The target is the IIB component of a bacterial galactitol-specific phosphotransferase, a small domain that helps pass a phosphoryl group to the sugar as it is taken up. Its sequence, which may be one domain of a longer protein, is MKTYKILVSCGSGIATSTVIANRVKKLCEDNEIDVSIKQVKIVEVEKLAPDYDLIVSSTRVPNTVKTPSIFAISYLTGVNQEATDKEVVSKLKHIVEK

The binder sits on a surface built from several pieces of this chain. One is the loop G11, S12 and G13, which runs into a helix carrying I14, A15, T16 and V19. Beside it lies a second loop, S58, T59 and R60. A greasy patch completes the site: I42, F71, I73 and L76, with T77 and V79 at its edge. The site therefore offers small residues and exposed backbone on one side and hydrophobic side chains on the other.

The binder is a nanobody, a single antibody domain that makes contact through three loops, CDR1, CDR2 and CDR3, and here through some framework residues as well. Its residues are numbered straight along the chain, not by an antibody scheme. The starting design is QVQLVESGGGLVQAGDSLTLSCAASGRTSSIVWNGWFRQHPGKEREFVASIDLGIDSIYYADSVKGRFTISRDDVKNMVYLQMNSLKPEDTAVYYCAAISNLGGAGSGGIKVYWGQGTQVTVSS

A model of the two together, with the target as the first chain:
Amino acid sequence: MKTYKILVSCGSGIATSTVIANRVKKLCEDNEIDVSIKQVKIVEVEKLAPDYDLIVSSTRVPNTVKTPSIFAISYLTGVNQEATDKEVVSKLKHIVEK
Amino acid sequence: QVQLVESGGGLVQAGDSLTLSCAASGRTSSIVWNGWFRQHPGKEREFVASIDLGIDSIYYADSVKGRFTISRDDVKNMVYLQMNSLKPEDTAVYYCAAISNLGGAGSGGIKVYWGQGTQVTVSS
Repeated sequence: MKTYKILVSCGSGIATSTVIANRVKKLCEDNEIDVSIKQVKIVEVEKLAPDYDLIVSSTRVPNTVKTPSIFAISYLTGVNQEATDKEVVSKLKHIVEK
Repeated sequence: QVQLVESGGGLVQAGDSLTLSCAASGRTSSIVWNGWFRQHPGKEREFVASIDLGIDSIYYADSVKGRFTISRDDVKNMVYLQMNSLKPEDTAVYYCAAISNLGGAGSGGIKVYWGQGTQVTVSS
């Protein structure tokens, strides 16, 4: 079973990225997707992204980044979380099919 | 500990412009993120625009990109949404939101605050 590598970032500090990371971890566990999550500052994302499968961020990811990314402010606000859940699972399932 | 009050809503015609304002009061120094959401009749709130104050990064929903502009006045603790080229489908209650990072182990980290909303109605 492959472990998918996910970067989680926020511009707003470690407390906000922890909320996102915990939601992503629970979501993947419920969908039987094995993941390894690293929380990073947004400034580090460009350098690290090539080694990761998915980026989940509450802020804009630089245009130079090729790794798929998801805008996940819903995990901080509580608004439309299910749409973000679907997007995360869909992106990871697409990777699995390849 | 943060209060948000929206203003500037109203009835306009398609193609018009309108600027919404959000006044923040209370413990505003803890705010790390500001945003606008909207709620169409019978629907859930949807994201419109945001500004991340930590890195000054702005993001827009695809449906408003190029027409709406979010901005902030740090001195006045005001957040604005300039809405240009308004369409009937922009009709909604618009909500200002803020995320505060309170820090400390006892607080759990973050709090989300919402205004009471301001109605925007765009007639064709």

Every structure here is modelled, and every effect on binding comes from a computed score of the interface; nothing has been measured at the bench. Each mutant is compared with the current lead, the best design so far, which at first is the starting design.

The first mutant is V112F, a swap near the end of CDR3. It ranks far worse, so the starting design remains the current lead. V112 is a compact hydrophobic residue that packs against the target's T77. With phenylalanine there, the model does not settle on a placement it can trust, so the new contacts cannot be read. One possible reason is that the larger aromatic ring is hard to accommodate at this spot.

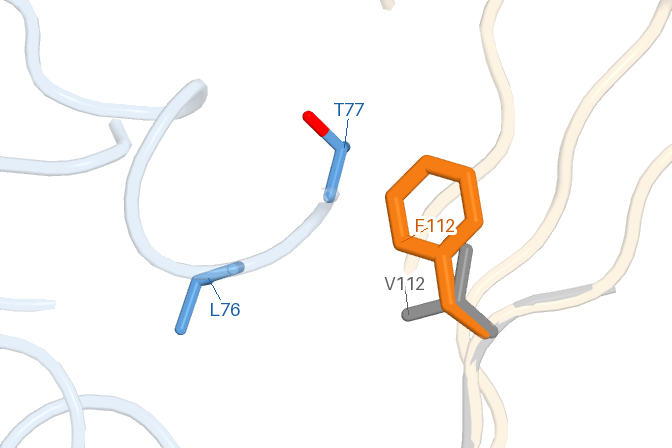
Close-up of V112F, with the old side chain in gray, the new one in orange and the target's L76 and T77 in blue. Each close-up shows one of several predicted models, with close polar atoms joined by dashes; the text follows the consensus of the predictions, so the two can differ.

The next mutant joins two swaps, I31L in CDR1 and N101E in CDR3. Predicted binding is improved, and I31L/N101E becomes the current lead. Position 31 has no steady contact with the target either before or after. At position 101 the change is clear: N101 hydrogen-bonds to the backbone of the target's S12, whereas E101 packs on G13 and A15 and its side chain hydrogen-bonds to the backbone of I14, A15 and T16. A longer, charged side chain probably suits this stretch of exposed backbone, though the two swaps were made together and their effects cannot be separated.

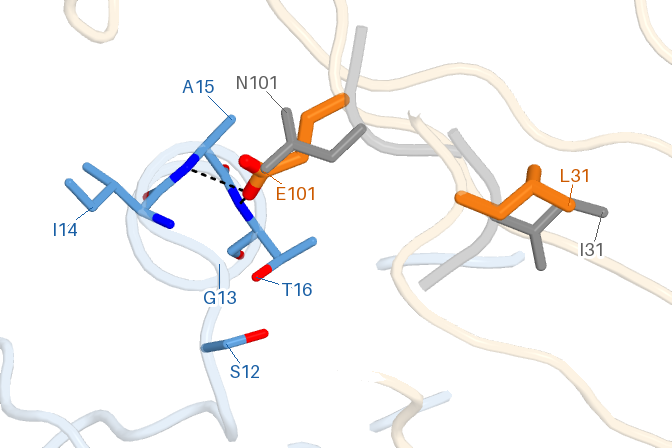
Close-up of I31L/N101E, with the target's S12, G13, I14, A15 and T16.

I110L changes one hydrophobic residue of CDR3 into another of the same size. The modelled interaction gets weaker, and the current lead stays in place. I110 nestles among the target's A15, T16, V19 and L76. L110 still touches T16 and V19 but loses A15 and L76. Since the two side chains differ only in where they branch, shape rather than greasiness is the likelier cause.

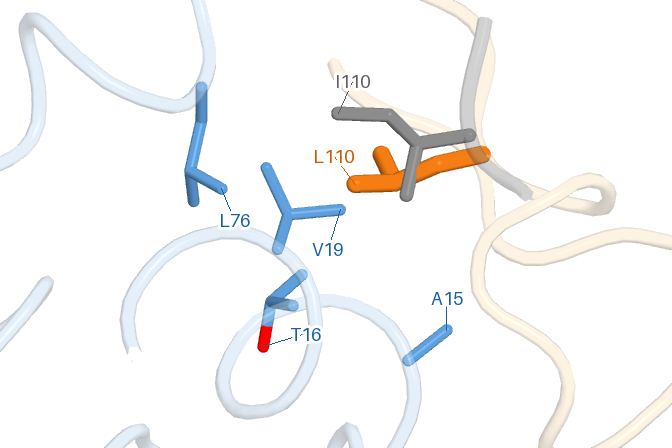
Close-up of I110L, with the target's A15, T16, V19 and L76.

The same kind of exchange in CDR2 gives I55L. This mutant also ranks worse, and the lead is unchanged. I55 packs on the target's G11; L55 keeps that contact and adds one with I42. On contacts alone the swap looks harmless or even helpful, so they do not explain the drop.

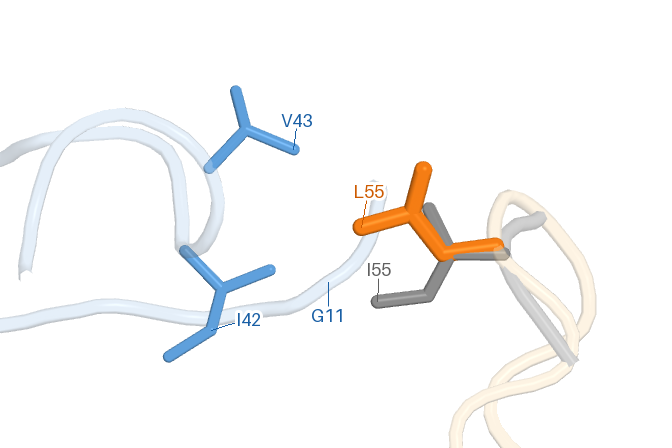
Close-up of I55L, with the target's G11, I42 and V43.

I58L/E101Y pairs a CDR2 swap with one in CDR3. Predicted binding is reduced, and the mutant is set aside. Position 58 makes only glancing contact with the target's R60, as isoleucine or as leucine. At position 101, tyrosine still packs on A15 but gives up G13 and the hydrogen bonds to the backbone of I14, A15 and T16. Nearby, the binder's I110 also loses its contact with A15. The missing hydrogen bonds are a plausible reason, but the pairing leaves the share of each swap open.

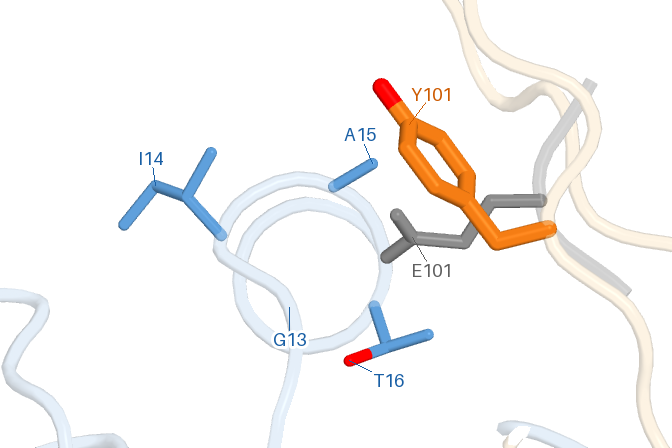
Close-up of I58L/E101Y at position 101, with the target's G13, I14, A15 and T16.

E101Y returns in the next mutant, this time with G109R, also in CDR3. E101Y/G109R ranks far worse than the current lead, which is kept. Y101 now packs on the target's G13 and A15 and hydrogen-bonds to the backbone of G13, yet the glutamate's bonds to I14, A15 and T16 are again gone. R109 does little more than graze A15, much as G109 does, so its long, charged side chain gains no clear partner. I110 loses its packing on A15 and T16. Either swap, or both, could be behind the fall.

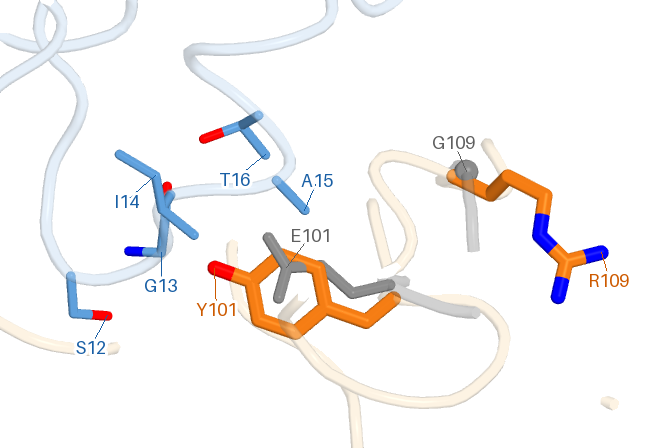
Close-up of E101Y/G109R, with the target's S12, G13, I14, A15 and T16.

V112F now comes up a second time, on a lead that carries L31 and E101. The outcome is again far worse, and the lead does not change. This time the model does place the ring, and F112 packs on the target's T77 just as V112 does. The listed contact is thus preserved while the predicted binding falls sharply. The extra bulk of phenylalanine may be poorly tolerated here, but the contacts do not show how.

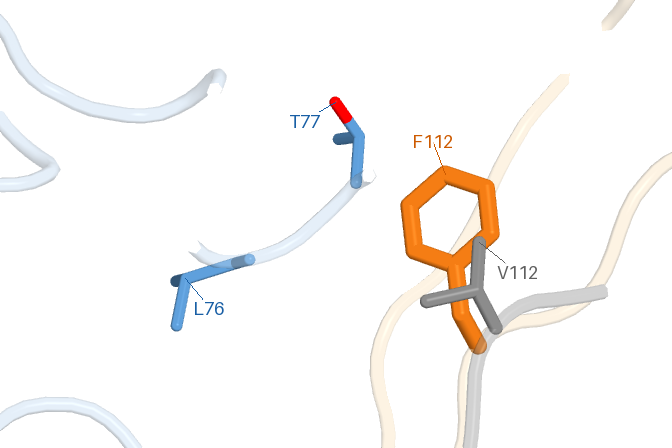
Close-up of V112F on the later lead, with the target's L76 and T77.

I110W puts the largest aromatic side chain into the CDR3 position where leucine was tried. The modelled interaction gets weaker, and isoleucine stays. W110 holds on to the target's T16, V19 and L76 and adds a hydrogen bond to the backbone of L76, but it loses A15. Elsewhere I55 picks up I42, while E101 drops its hydrogen bond to the backbone of T16. The bulky ring seems to fit less well beside small A15, and its new hydrogen bond does not make up for that.

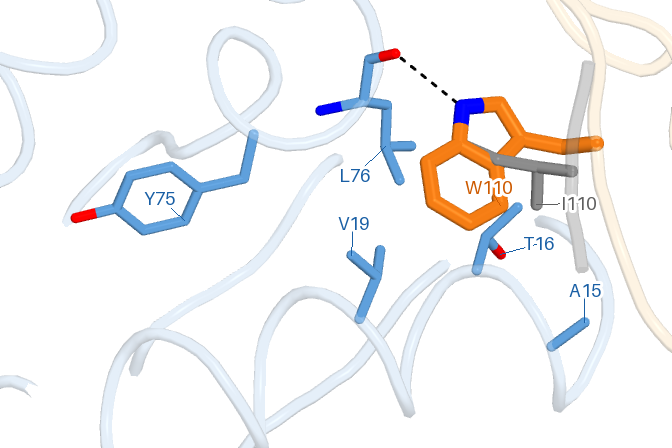
Close-up of I110W, with the target's A15, T16, V19, Y75 and L76.

I110A goes the other way and trims the side chain to a single methyl group. Predicted binding is reduced here too, so the lead carries on as before. A110 reaches only the target's T16; A15, V19 and L76 are all lost. Some neighbours gain contacts, with I55 touching I42, I99 touching I73 and E101 hydrogen-bonding to T16. These gains do not offset the loss, most likely because alanine is too small to fill the space.

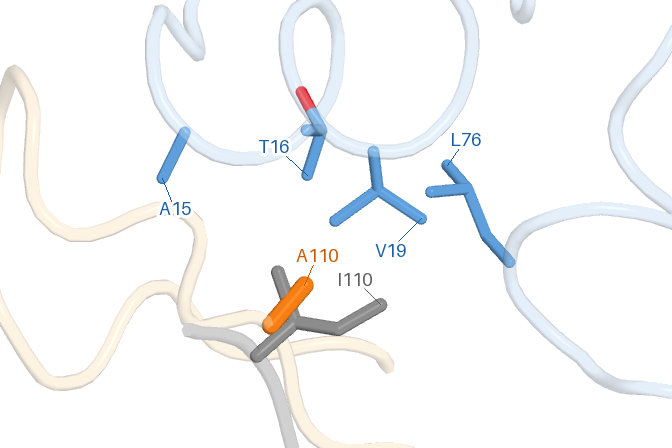
Close-up of I110A, with the target's A15, T16, V19 and L76.

I58T replaces a hydrophobic CDR2 residue with a smaller, polar one, this time with no other swap. The mutant ranks better and becomes the current lead, now carrying L31, E101 and T58. I58 only brushes the target's R60; at T58 the binder's own backbone hydrogen-bonds to R60. W33, in CDR1, also gains packing on T77. A small polar residue may simply sit more comfortably beside charged R60 than a greasy one, though the new bond is not made by the threonine side chain.

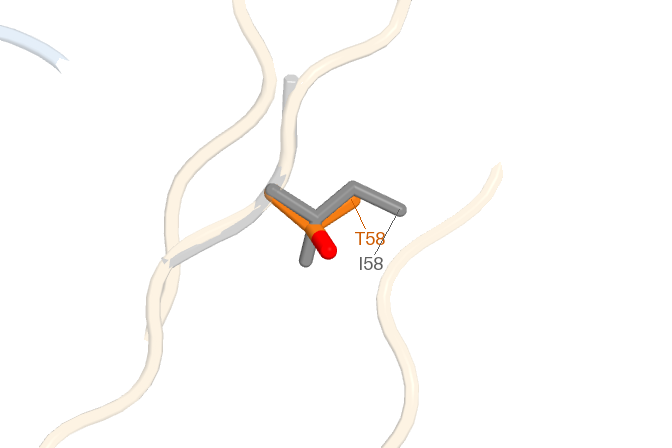
Close-up of I58T, where no target residue is close enough to be drawn.

V32I adds one carbon to a hydrophobic residue in CDR1. Predicted binding is unchanged, and the current lead is retained. V32 lies lightly against the target's S12 and T16, and I32 does the same while also grazing G13. The added bulk finds no firm new contact, which fits the flat result.

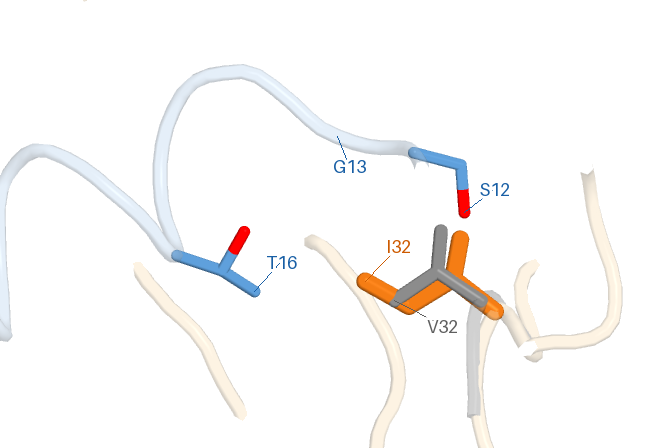
Close-up of V32I, with the target's S12, G13 and T16.

Y59M exchanges an aromatic CDR2 residue for a long, flexible, hydrophobic one. It scores about level with the current lead, which is not replaced. Y59 packs on the target's R60 and F71; M59 keeps both and adds T59. Methionine is apparently long enough to cover the same ground, so an aromatic ring does not look essential.

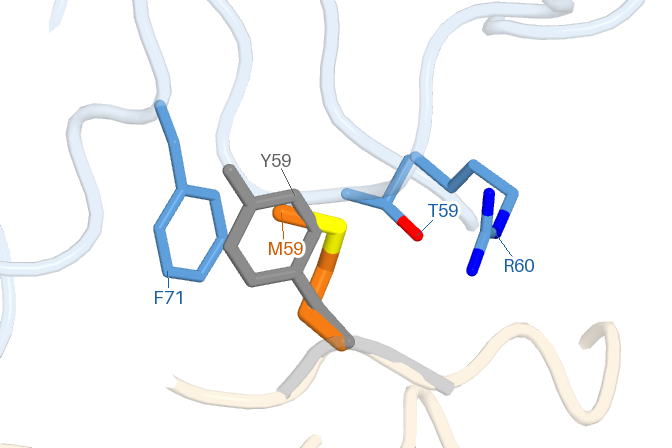
Close-up of Y59M, with the target's T59, R60 and F71.

S50F places a large aromatic ring where CDR2 has a small serine. This mutant ranks far worse, and serine is kept. S50 only skims the target's F71, whereas F50 packs on both T59 and F71. The cost appears next door: W33 loses T77 and F47 loses I73. The big ring probably crowds these neighbours, and its own new contacts do not repay the disturbance.

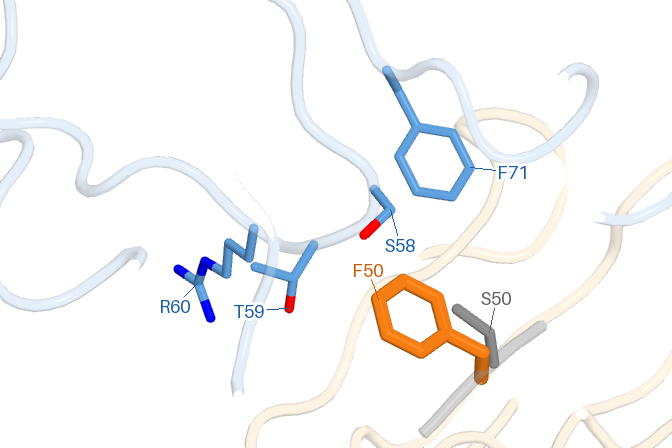
Close-up of S50F, with the target's S58, T59, R60 and F71.

I110F tests another aromatic residue at the CDR3 position already tried with leucine, tryptophan and alanine. The modelled interaction again gets weaker, leaving the lead as it is. F110 keeps the target's T16, V19 and L76 but loses A15, as the tryptophan does. V32 gains packing on S12, but E101 loses its packing on A15 and its hydrogen bonds to the backbone of A15 and T16. A flat, bulky ring seems to serve this spot less well than isoleucine, and here the glutamate's grip suffers too.

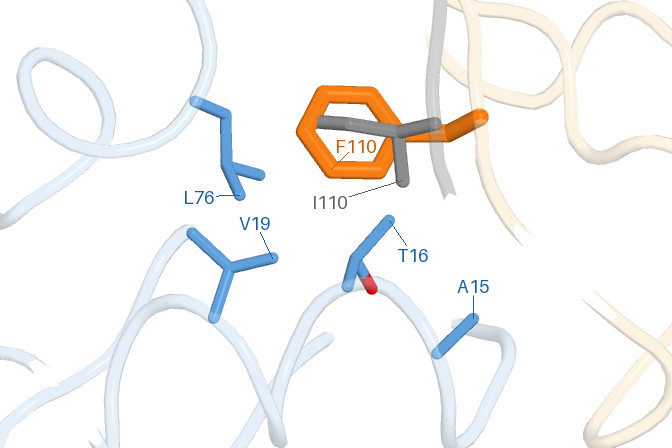
Close-up of I110F, with the target's A15, T16, V19 and L76.

I110G removes the side chain at that position altogether. The result is far worse, and I110 remains in the lead. Glycine merely grazes the target's V19, and the packing on A15, T16 and L76 disappears. With no side chain there is nothing to fill the space, which is the likely reason for so large a drop.

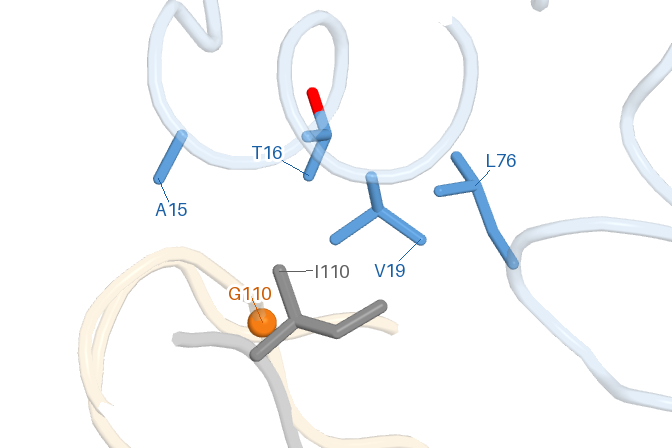
Close-up of I110G, with the target's A15, T16, V19 and L76.

Y59S swaps the CDR2 tyrosine for a small polar residue. Predicted binding is reduced, and tyrosine stays. S59 still touches the target's F71 but no longer packs on R60. Methionine, which keeps both contacts, holds level at this position, so reach appears to matter more than aromatic character.

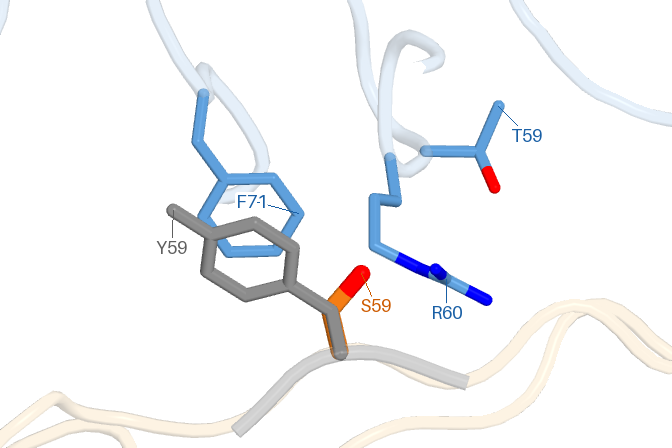
Close-up of Y59S, with the target's T59, R60 and F71.

D52E lengthens an acidic CDR2 side chain by one carbon and leaves its charge alone. The mutant ranks worse than the current lead. D52 packs on the target's G11 and hydrogen-bonds to S12 and to the backbone of G11 and S12. E52 keeps the bond to the backbone of G11 but trades S12 for a hydrogen bond to S58 and packing on T59. W33 also loses T77. The extra length seems to carry the acid past its best partners, so matching charge alone is not enough.

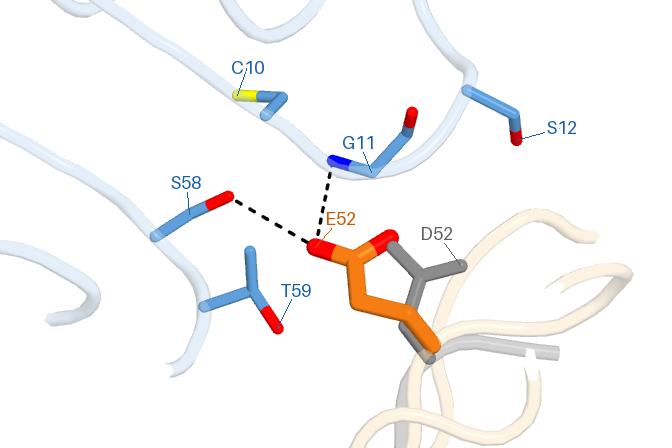
Close-up of D52E, with the target's C10, G11, S12, S58 and T59.

The overall best is therefore the lead carrying I31L, N101E and I58T, which ranks far better than the starting design and has a confidently modelled interface. Its sequence is QVQLVESGGGLVQAGDSLTLSCAASGRTSSLVWNGWFRQHPGKEREFVASIDLGIDSTYYADSVKGRFTISRDDVKNMVYLQMNSLKPEDTAVYYCAAISELGGAGSGGIKVYWGQGTQVTVSS

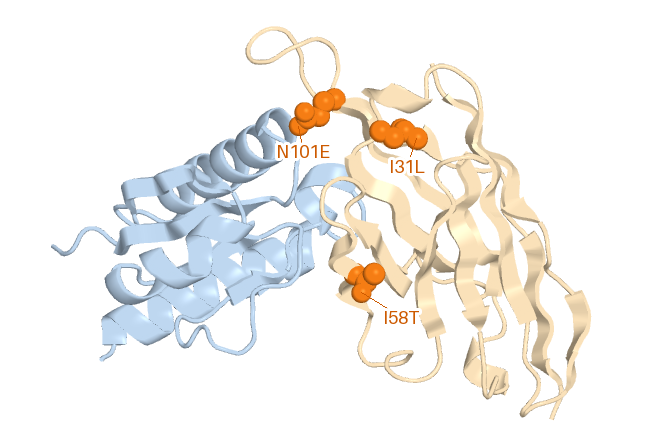
The whole final complex, target in pale blue and binder in pale orange, with the side chains that differ from the start shown as orange spheres.

What does this target want from a binder? The predictions favor an acidic side chain at each of two places. At position 52 it should be short: aspartate holds G11 and S12, and the longer glutamate drifts towards S58 and T59. At position 101 glutamate looks well suited to the exposed backbone of I14, A15 and T16, and tyrosine does not replace those bonds. That second lesson is less certain, because every swap at 101 came with another.

Between these helix residues and L76, position 110 needs a medium-sized, branched hydrophobic residue. Isoleucine outranks leucine, alanine, glycine, phenylalanine and tryptophan, and every one of those replacements loses the contact with A15. At 112, by T77, the predictions favor compact valine over phenylalanine. At 55, against G11, they favor isoleucine over leucine, for reasons the contacts leave unclear.

Around R60 the demands are different. Position 58 does better with small, polar threonine than with isoleucine, while position 59 needs enough length to cover both R60 and F71, which tyrosine and methionine manage and serine does not. Position 32 tolerates either valine or isoleucine.

W33 and F47 supply aromatic packing on the patch of F71, I73 and T77, and neither was itself varied. What the predictions warn against is crowding them, as phenylalanine at position 50 appears to do. More broadly, a new contact is no guarantee of better predicted binding: several mutants gain one and still rank worse, so a swap is best judged by what its neighbours lose as well as by what it touches.